A tryptophan on a β-strand is the most distinctive residue of the site considered here, on a DUF5953 family protein from Archangiaceae. Threonines and histidines occupy neighbouring strands, and several arginines lie in the surrounding loops. The binder is an 89-residue minibinder.

Target sequence: MTATSRSLSLVAYAPALTRDDGRPLTIVHGMERAFPGLHLGWMISEEGQRIPLQERDAFVSRERKDGGFPLLRNGDDRFRVTVTGWERPAGTSPGGQAQFEVHANLPLNVGGMAAADVLEAVGEGARAFWGHVDPGGRSTP

Starting binder sequence: SNEIRLYDNLFGYSNEELAEIAREIADSDIFGSPKMSPEDAAKLKRLAEELAKAAESPNPDPDRIASLAHQLQKLLYKLIAQGAIRPIN

This is the structural model for those sequences.
């Protein structure tokens, strides 16, 4: 990890999403509960713009039509947190079944205990059975 | 061939690595797949090329990069589900 790469990147794998699945919203609420002051009230548009969400919970519930949820972000430039997810199709890994795949990024300067609490909330909200955490913006063998 | 190396934590890679991955996709043989619509092929190539450029920028925008990576991975997964491309390790 370099000094400029002070973030954490989590990927978590969970049972496949269903049509009316509440887990995306559970994940978002869990993250906000785990870190007071965190508000994942923006989405990142296809053009890379932060768009504030007037009815965030309703938007997240509606936008998971294709087995995922929008790329969500807090509003802070210095303390960037993101979360998203989508359905990983069958046949992409050994074992062969479709899975719900969740990705979260958060800064290391959130504090070690707070970072662990947020990551635990993601795993619990997703009902993840596996995952890993890497330094953000970096992947090493 | 219709095969592509699948990367399981696209958001965890450095910008330099993302640029390399994006170029690998853009330069791959998968665009010859008979099951890939022209619209999806054009979108996939555009996303891969834009991700490589965004990741190489001297002033990278992490939101732009995240948006492109998100769209790219979602499209790759759609194409795998349709049988248009096949993942390899």
């Amino acid at each position: 990890m370099t000094a400029t790469s002070r973030s954490l990147s989590l990927v978590a794998y969970a049972p496949a999403l269903t049509r009316d699945d509440g887990r995306p919203l559970t994940i978002v609420h869990g993250m906000e509960r785990a870190f007071p002051g965190l508000h994942l009230g923006w989405m990142i548009s296809e053009e890379g713009q932060r768009i504030p969400l007037q009815e965030r919970d309703a938007f997240v519930s509606r936008e998971r039509k294709d087995g995922g949820f929008p790329l969500l972000r807090n509003g802070d430039d210095r303390f960037r947190v993101t979360v998203t997810g989508w359905e990983r199709p069958a046949g992409t890994s050994p074992g062969g079944q479709a899975q719900f795949e969740v990705h979260a990024n958060l800064p290391l300067n959130v504090g070690g205990m707070a970072a662990a609490d947020v990551l635990e909330a993601v795993g619990e909200g997703a009902r993840a059975f596996w995952g890993h955490v890497d330094p953000g913006g970096r992947s090493t063998p | 061939s219709n095969e592509i190396r699948l990367y399981d934590n696209l958001f965890g890679y450095s910008n330099e690595e993302l640029a390399e991955i994006a170029r690998e996709i853009a330069d791959s043989d998968i665009f010859g797949s008979p099951k890939m619509s022209p619209e999806d092929a054009a979108k996939l190539k555009r996303l891969a090329e834009e991700l490589a450029k965004a990741a190489e920028s001297p002033n990278p925008d992490p939101d732009r990069i995240a948006s492109l990576a998100h769209q790219l991975q979602k499209l790759l997964y759609k194409l795998i589900a349709q049988g248009a491309i096949r993942p390899i390790n």

All structures and effects on binding described here come from computation, not from experiment.

The binder's third helix runs from target R73 and R80, past the tryptophan, W86, to P89 and T92. An N-terminal binder loop lies over target H103 and D134. Each variant is made from the working design, the best so far, and compared with it. Mutations always refer to the binder.

## Positions 9 and 73

N9→F/Q73→N is predicted to leave binding much as it is. In the loop, F9 keeps contact with target V11 and H132 but cannot make the asparagine's hydrogen bonds to S9, H103 and D134. On helix 3, the shorter N73 still reaches target W86. The lost bonds appear dispensable, perhaps because they largely replace bonds to water.

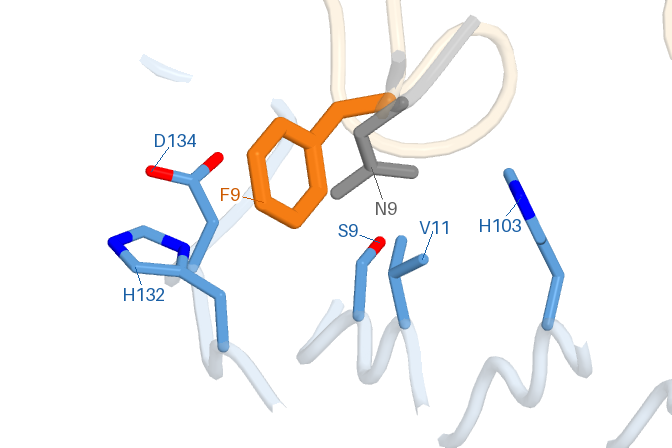
N9→F beside target S9, V11, H103, H132 and D134, with the old side chain gray, the new one orange and target residues blue. Each close-up shows one of several predicted models, with close polar atoms joined by dashes; the text goes by what most predictions agree on, which may be fewer bonds.

## Positions 9 and 11

After N9→H/F11→Q, the binder is expected to roughly match the working design in affinity. H9 also gives up the asparagine's hydrogen bonds. Binder F11 rests against target T84, W86 and H103, whereas the polar Q11 touches only H103. The contacts do not explain why losing this aromatic packing costs so little.

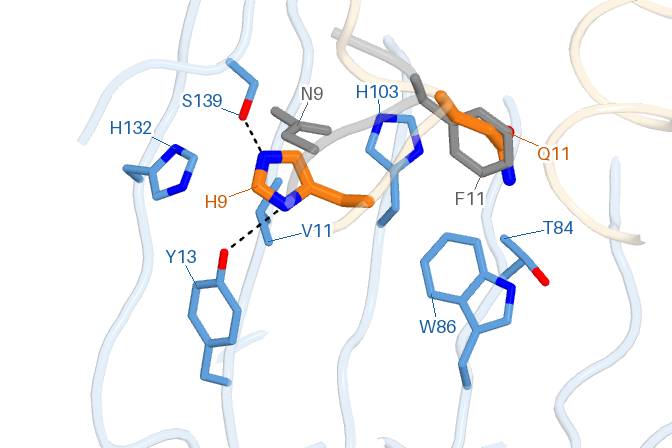
N9→H/F11→Q near target V11, T84, W86, H103 and H132.

## Positions 6 and 71

If L6→M/Q71→R were made, predicted binding would be essentially untouched. M6 only grazes target T92, which the leucine lies against. R71 keeps the glutamine's contact with target E46 but moves its hydrogen bond from the backbone of E46 to that of I44, apparently an even exchange.

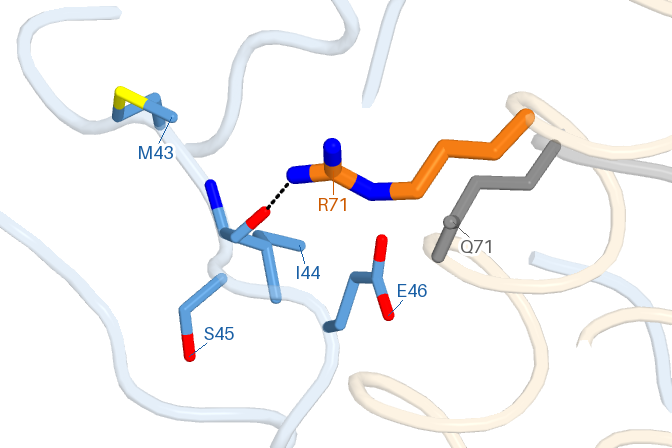
Q71→R beside target I44, S45 and E46.

## Positions 11 and 14

What F11→Y/S14→L does to modelled binding is leave it about the same. Y11 retains the ring's contacts with target T84 and W86 but loses H103. L14 settles against target G137, where the serine only brushes R138 and S139. Contacts are redistributed without evident benefit.

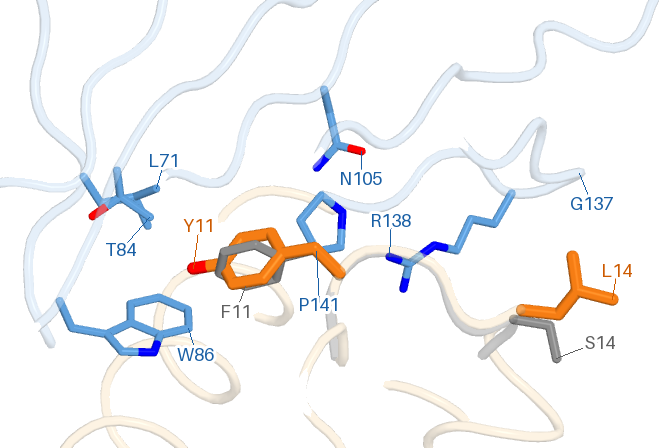
F11→Y/S14→L near target T84, W86, G137 and R138.

## Positions 66 and 73

After A66→G/Q73→S, predicted affinity stays level with the working design. Binder A66 is only loosely near target L71 and R80, so removing its methyl group sacrifices little contact. Even the small S73 still meets target W86, suggesting that side-chain length matters little there.

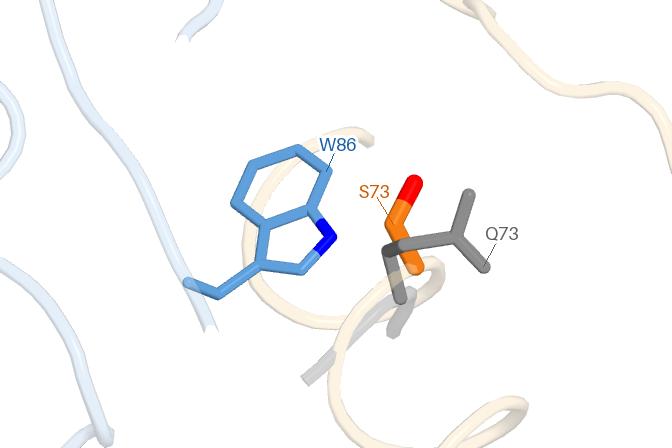
Q73→S against target W86.

## Positions 9 and 71

With N9→V/Q71→M, computed binding would probably be unaffected. V9 trades the asparagine's hydrogen bonds for contacts with target W86 and E101, while keeping V11. M71 stays against target E46 but cannot donate a hydrogen bond to its backbone. Neither amide seems essential.

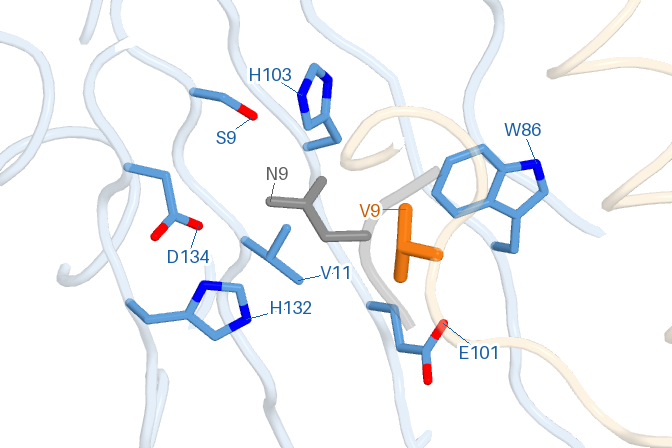
N9→V among target S9, V11, W86, E101, H103 and D134.

## Positions 73 and 74

Q73→M/K74→R makes no clear difference to predicted binding. M73 lies against target W86, as the glutamine does. Binder K74 has no lasting partner, and R74 comes only to the fringe of target D66, so the interface hardly changes.

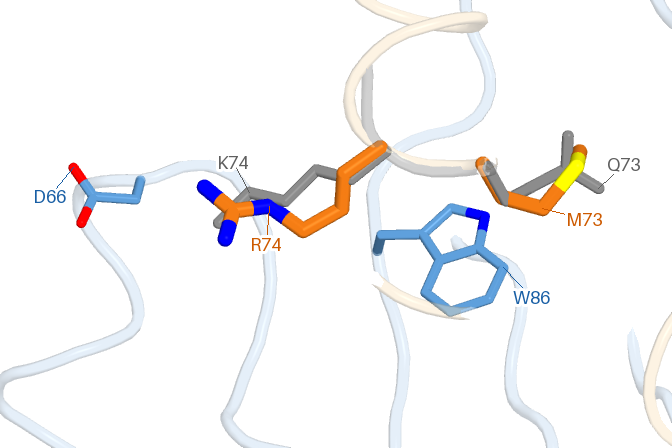
Q73→M/K74→R near target W86 and D66.

## Positions 63 and 73

After D63→T/Q73→V, the binder is expected to hold about the same affinity. Binder D63, on helix 3, forms salt bridges with target R50, R73 and R80. T63 loses them, but keeps contact with I44 and hydrogen-bonds to the backbone of P141, which may compensate. V73 preserves the contact with target W86.

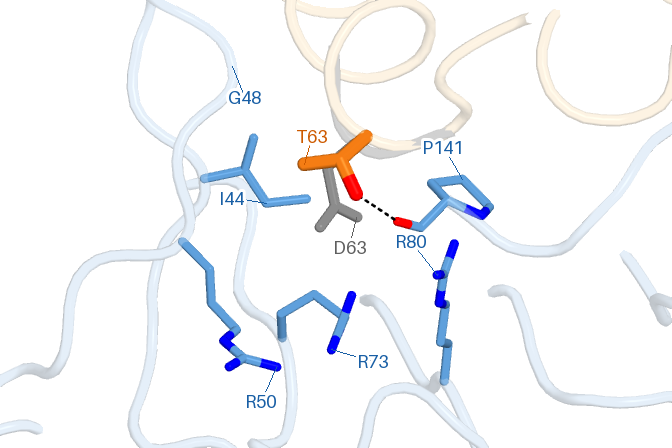
D63→T among target I44, R50, R73, R80 and P141.

## Positions 10 and 13

If L10→E/Y13→I were introduced, predicted binding would be neither improved nor compromised. E10 reaches target H132, whereas the leucine has no regular partner. I13 loses the tyrosine's contact with target S139 and merely skims G137. The binder shifts on the target and its F11 leaves T84, so gains and losses may cancel.

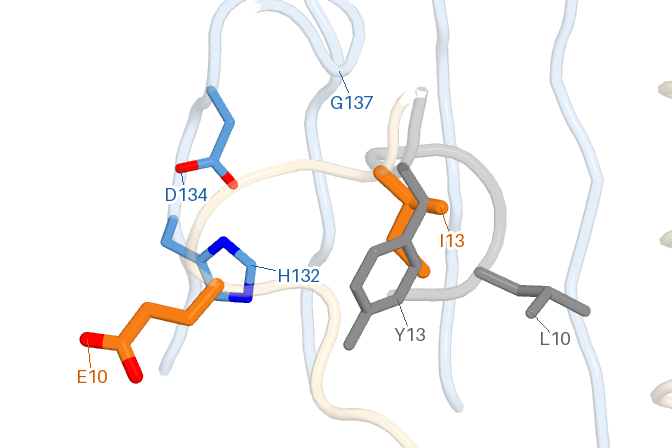
L10→E/Y13→I near target H132, D134 and G137, with the old binder laid onto the new pose.

## Positions 6 and 8

L6→R/D8→V leaves modelled binding about where it is. R6 replaces the leucine's packing against target T92 with a hydrogen bond to its backbone. Binder D8 makes only glancing contacts, including target R88 and E101, and V8 is similarly peripheral. The starting binder remains the working design.

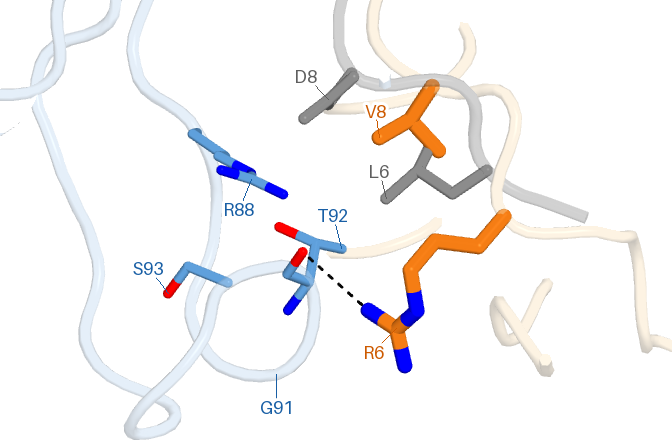
L6→R/D8→V near target R88 and T92, with the old binder laid onto the new pose.

## Positions 15 and 66

After N15→D/A66→E, the binder shows a predicted gain in affinity over the working design. On helix 1, N15 has no stable partner, but D15 forms a salt bridge with target R138. On helix 3, E66 spans a gap that alanine leaves open, pairing with target R80 and hydrogen-bonding to T82. Both carboxylates complement arginines, although their separate contributions are unknown. Both mutations are carried forward.

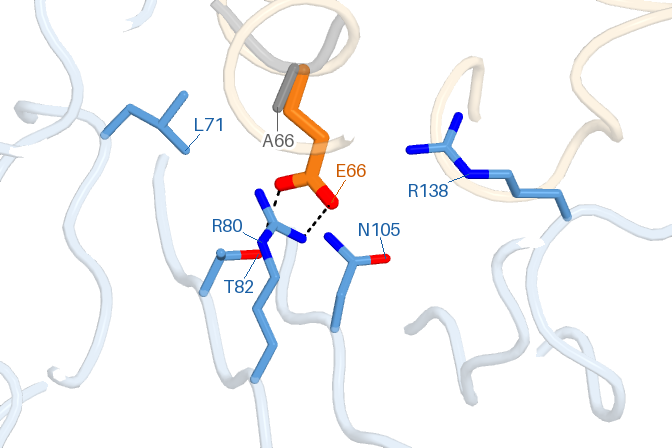
A66→E among target L71, R80, T82 and R138.

## Positions 66 and 77

If E66→A/Y77→F were made, predicted binding would be compromised. A66 forfeits the bonds to target R80 and T82. F77 keeps the ring against target W86, R88 and P89 but, lacking a hydroxyl, loses the hydrogen bonds to R88 and E101. Either loss could be responsible, and the working design keeps E66 and Y77.

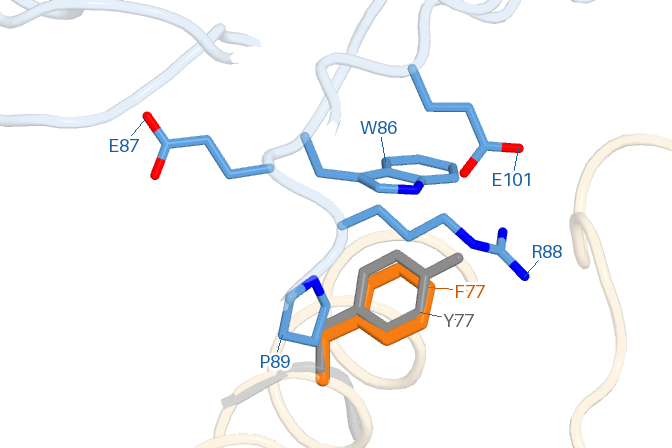
Y77→F beside target W86, R88, P89 and E101.

## Positions 9 and 64

N9→K/R64→Y is expected to leave binding as it is. K9 exchanges the asparagine's hydrogen bonds for a salt bridge with target D134. Y64 lies against target E47 and G48, which the arginine scarcely reaches, while binder F11 loses W86. The new contacts bring no net advantage.

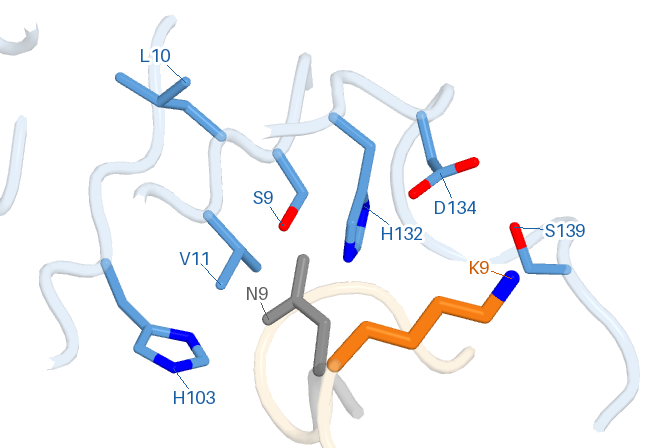
N9→K near target S9, H103, H132 and D134.

## Positions 18 and 66

After L18→I/E66→Q, computed affinity is on a par with the working design. I18 loses the leucine's faint contact with target R138. Q66 cannot form a salt bridge, yet hydrogen-bonds to both target R80 and T82. This suggests that reach and hydrogen bonding matter more at position 66 than charge itself.

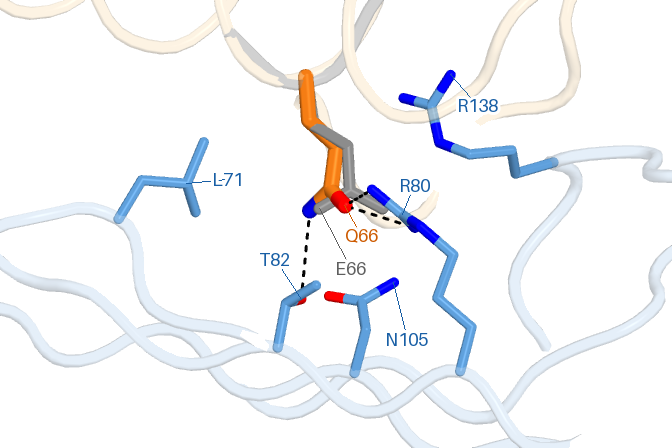
E66→Q beside target R80 and T82.

## Positions 8 and 63

With D8→S/D63→M, modelled binding would probably suffer, and the variant is not kept. S8 gains hydrogen bonds to target Y13 and H103. M63 touches target I44 and R50 but loses the salt bridges to R73 and R80; nearby, binder P62 and E66 lose hydrogen bonds to R80 and T82. Since T63 is tolerated in the starting binder, lost charge alone is an incomplete explanation. A long nonpolar side chain may unsettle this polar cluster, though S8 could also contribute.

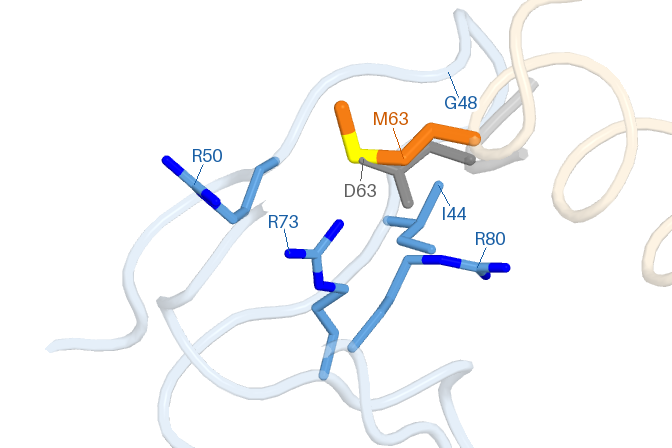
D63→M among target I44, R50, R73 and R80.

## Positions 12 and 15

What G12→K/D15→E does to predicted binding is strengthen it. Where the glycine makes only fleeting contacts, K12 forms a salt bridge with target D134 and a main-chain hydrogen bond with G137. E15 lies along target R138, without the aspartate's salt bridge. Binder F11, S14 and L18 also gain contacts with G137 or R138, so a closer fit to this target loop may underlie the gain. The two mutations enter the working design together.

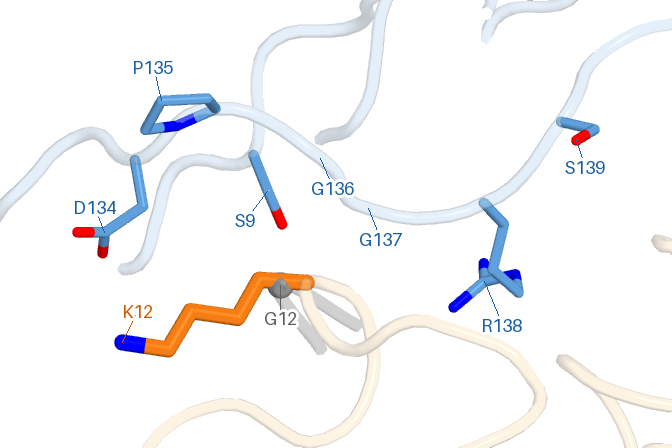
G12→K beside target D134, G137 and R138.

## Positions 15 and 80

After E15→D/I80→A, the binder is predicted to lose affinity relative to the working design. D15 recovers the salt bridge with target R138, but binder F11 and S14 lose their links to R138 and G137. On helix 3, I80 fits against target P89 and T92, whereas the small A80 hardly reaches T92. Either change could account for the loss, and neither is retained.

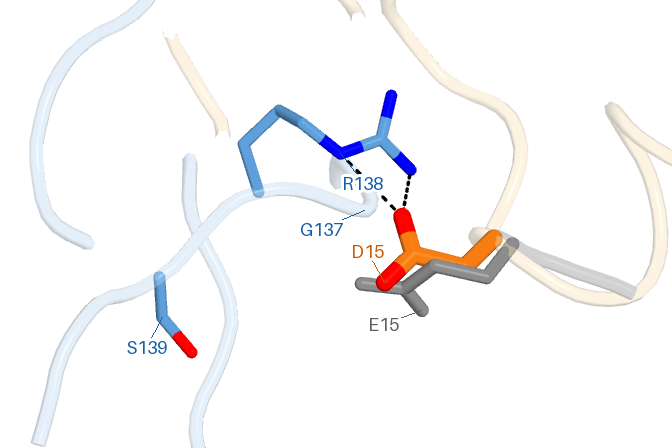
E15→D near target G137, R138 and S139.

## Positions 30 and 80

If I30→V/I80→A were made, computed binding would be weakened. Binder position 30 makes no sustained target contact with either residue. A80 again loses the packing against target P89 and T92, and binder L6 also leaves T92. As the mutation shared with the previous variant, I80→A is the likeliest cause, although it is never tested alone.

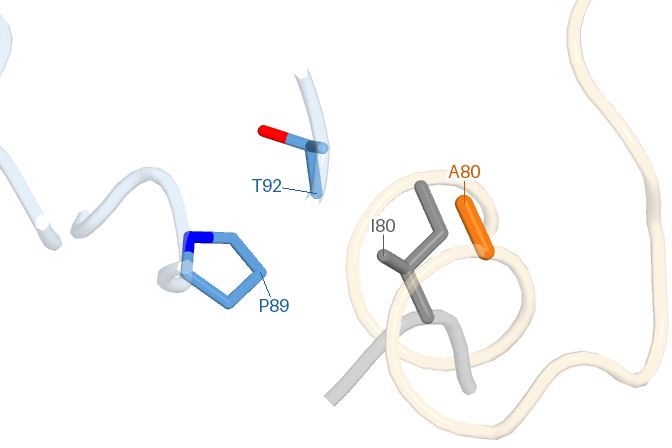
I80→A beside target P89 and T92.

## The final design and its target

The best design overall is the starting binder with G12→K/N15→E/A66→E. It has a confidently modelled interface and is predicted to bind more strongly than the start.

Final binder sequence: SNEIRLYDNLFKYSEEELAEIAREIADSDIFGSPKMSPEDAAKLKRLAEELAKAAESPNPDPDRIESLAHQLQKLLYKLIAQGAIRPIN

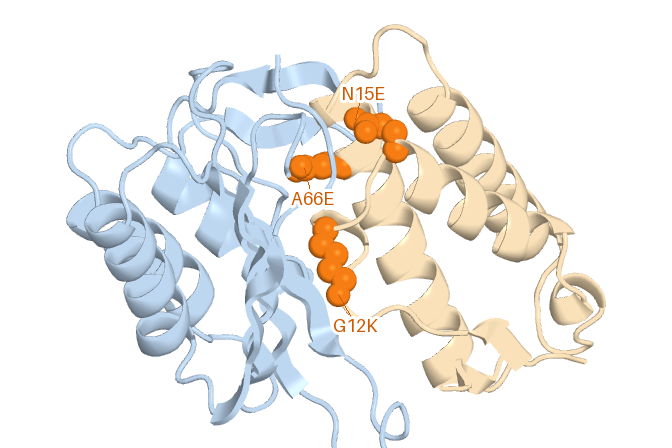
The final complex, with the target pale blue, the binder pale orange and side chains that differ from the start shown as orange spheres.

The predictions favor a binder that covers target W86 and secures the charged residues around it. Binder F11, H70, Q73, K74 and Y77 surround the tryptophan, with Y77 also offering a hydroxyl to target E101. Beyond it, target P89 and T92 appear to need a substantial nonpolar side chain at binder position 80, such as isoleucine.

Among the target's arginines, the models favor a long hydrogen-bonding side chain at binder position 66, glutamate or glutamine, to reach R80 and T82, and a short polar one at position 63. At the target loop from D134 to R138, they favor lysine at binder position 12 together with glutamate at 15.

Binder positions 9, 71 and 73 accept varied chemistry with little predicted effect. The changes to avoid, each seen only alongside another mutation, are alanine at 80, methionine at 63 with serine at 8, and the joint removal of the polar groups at 66 and 77.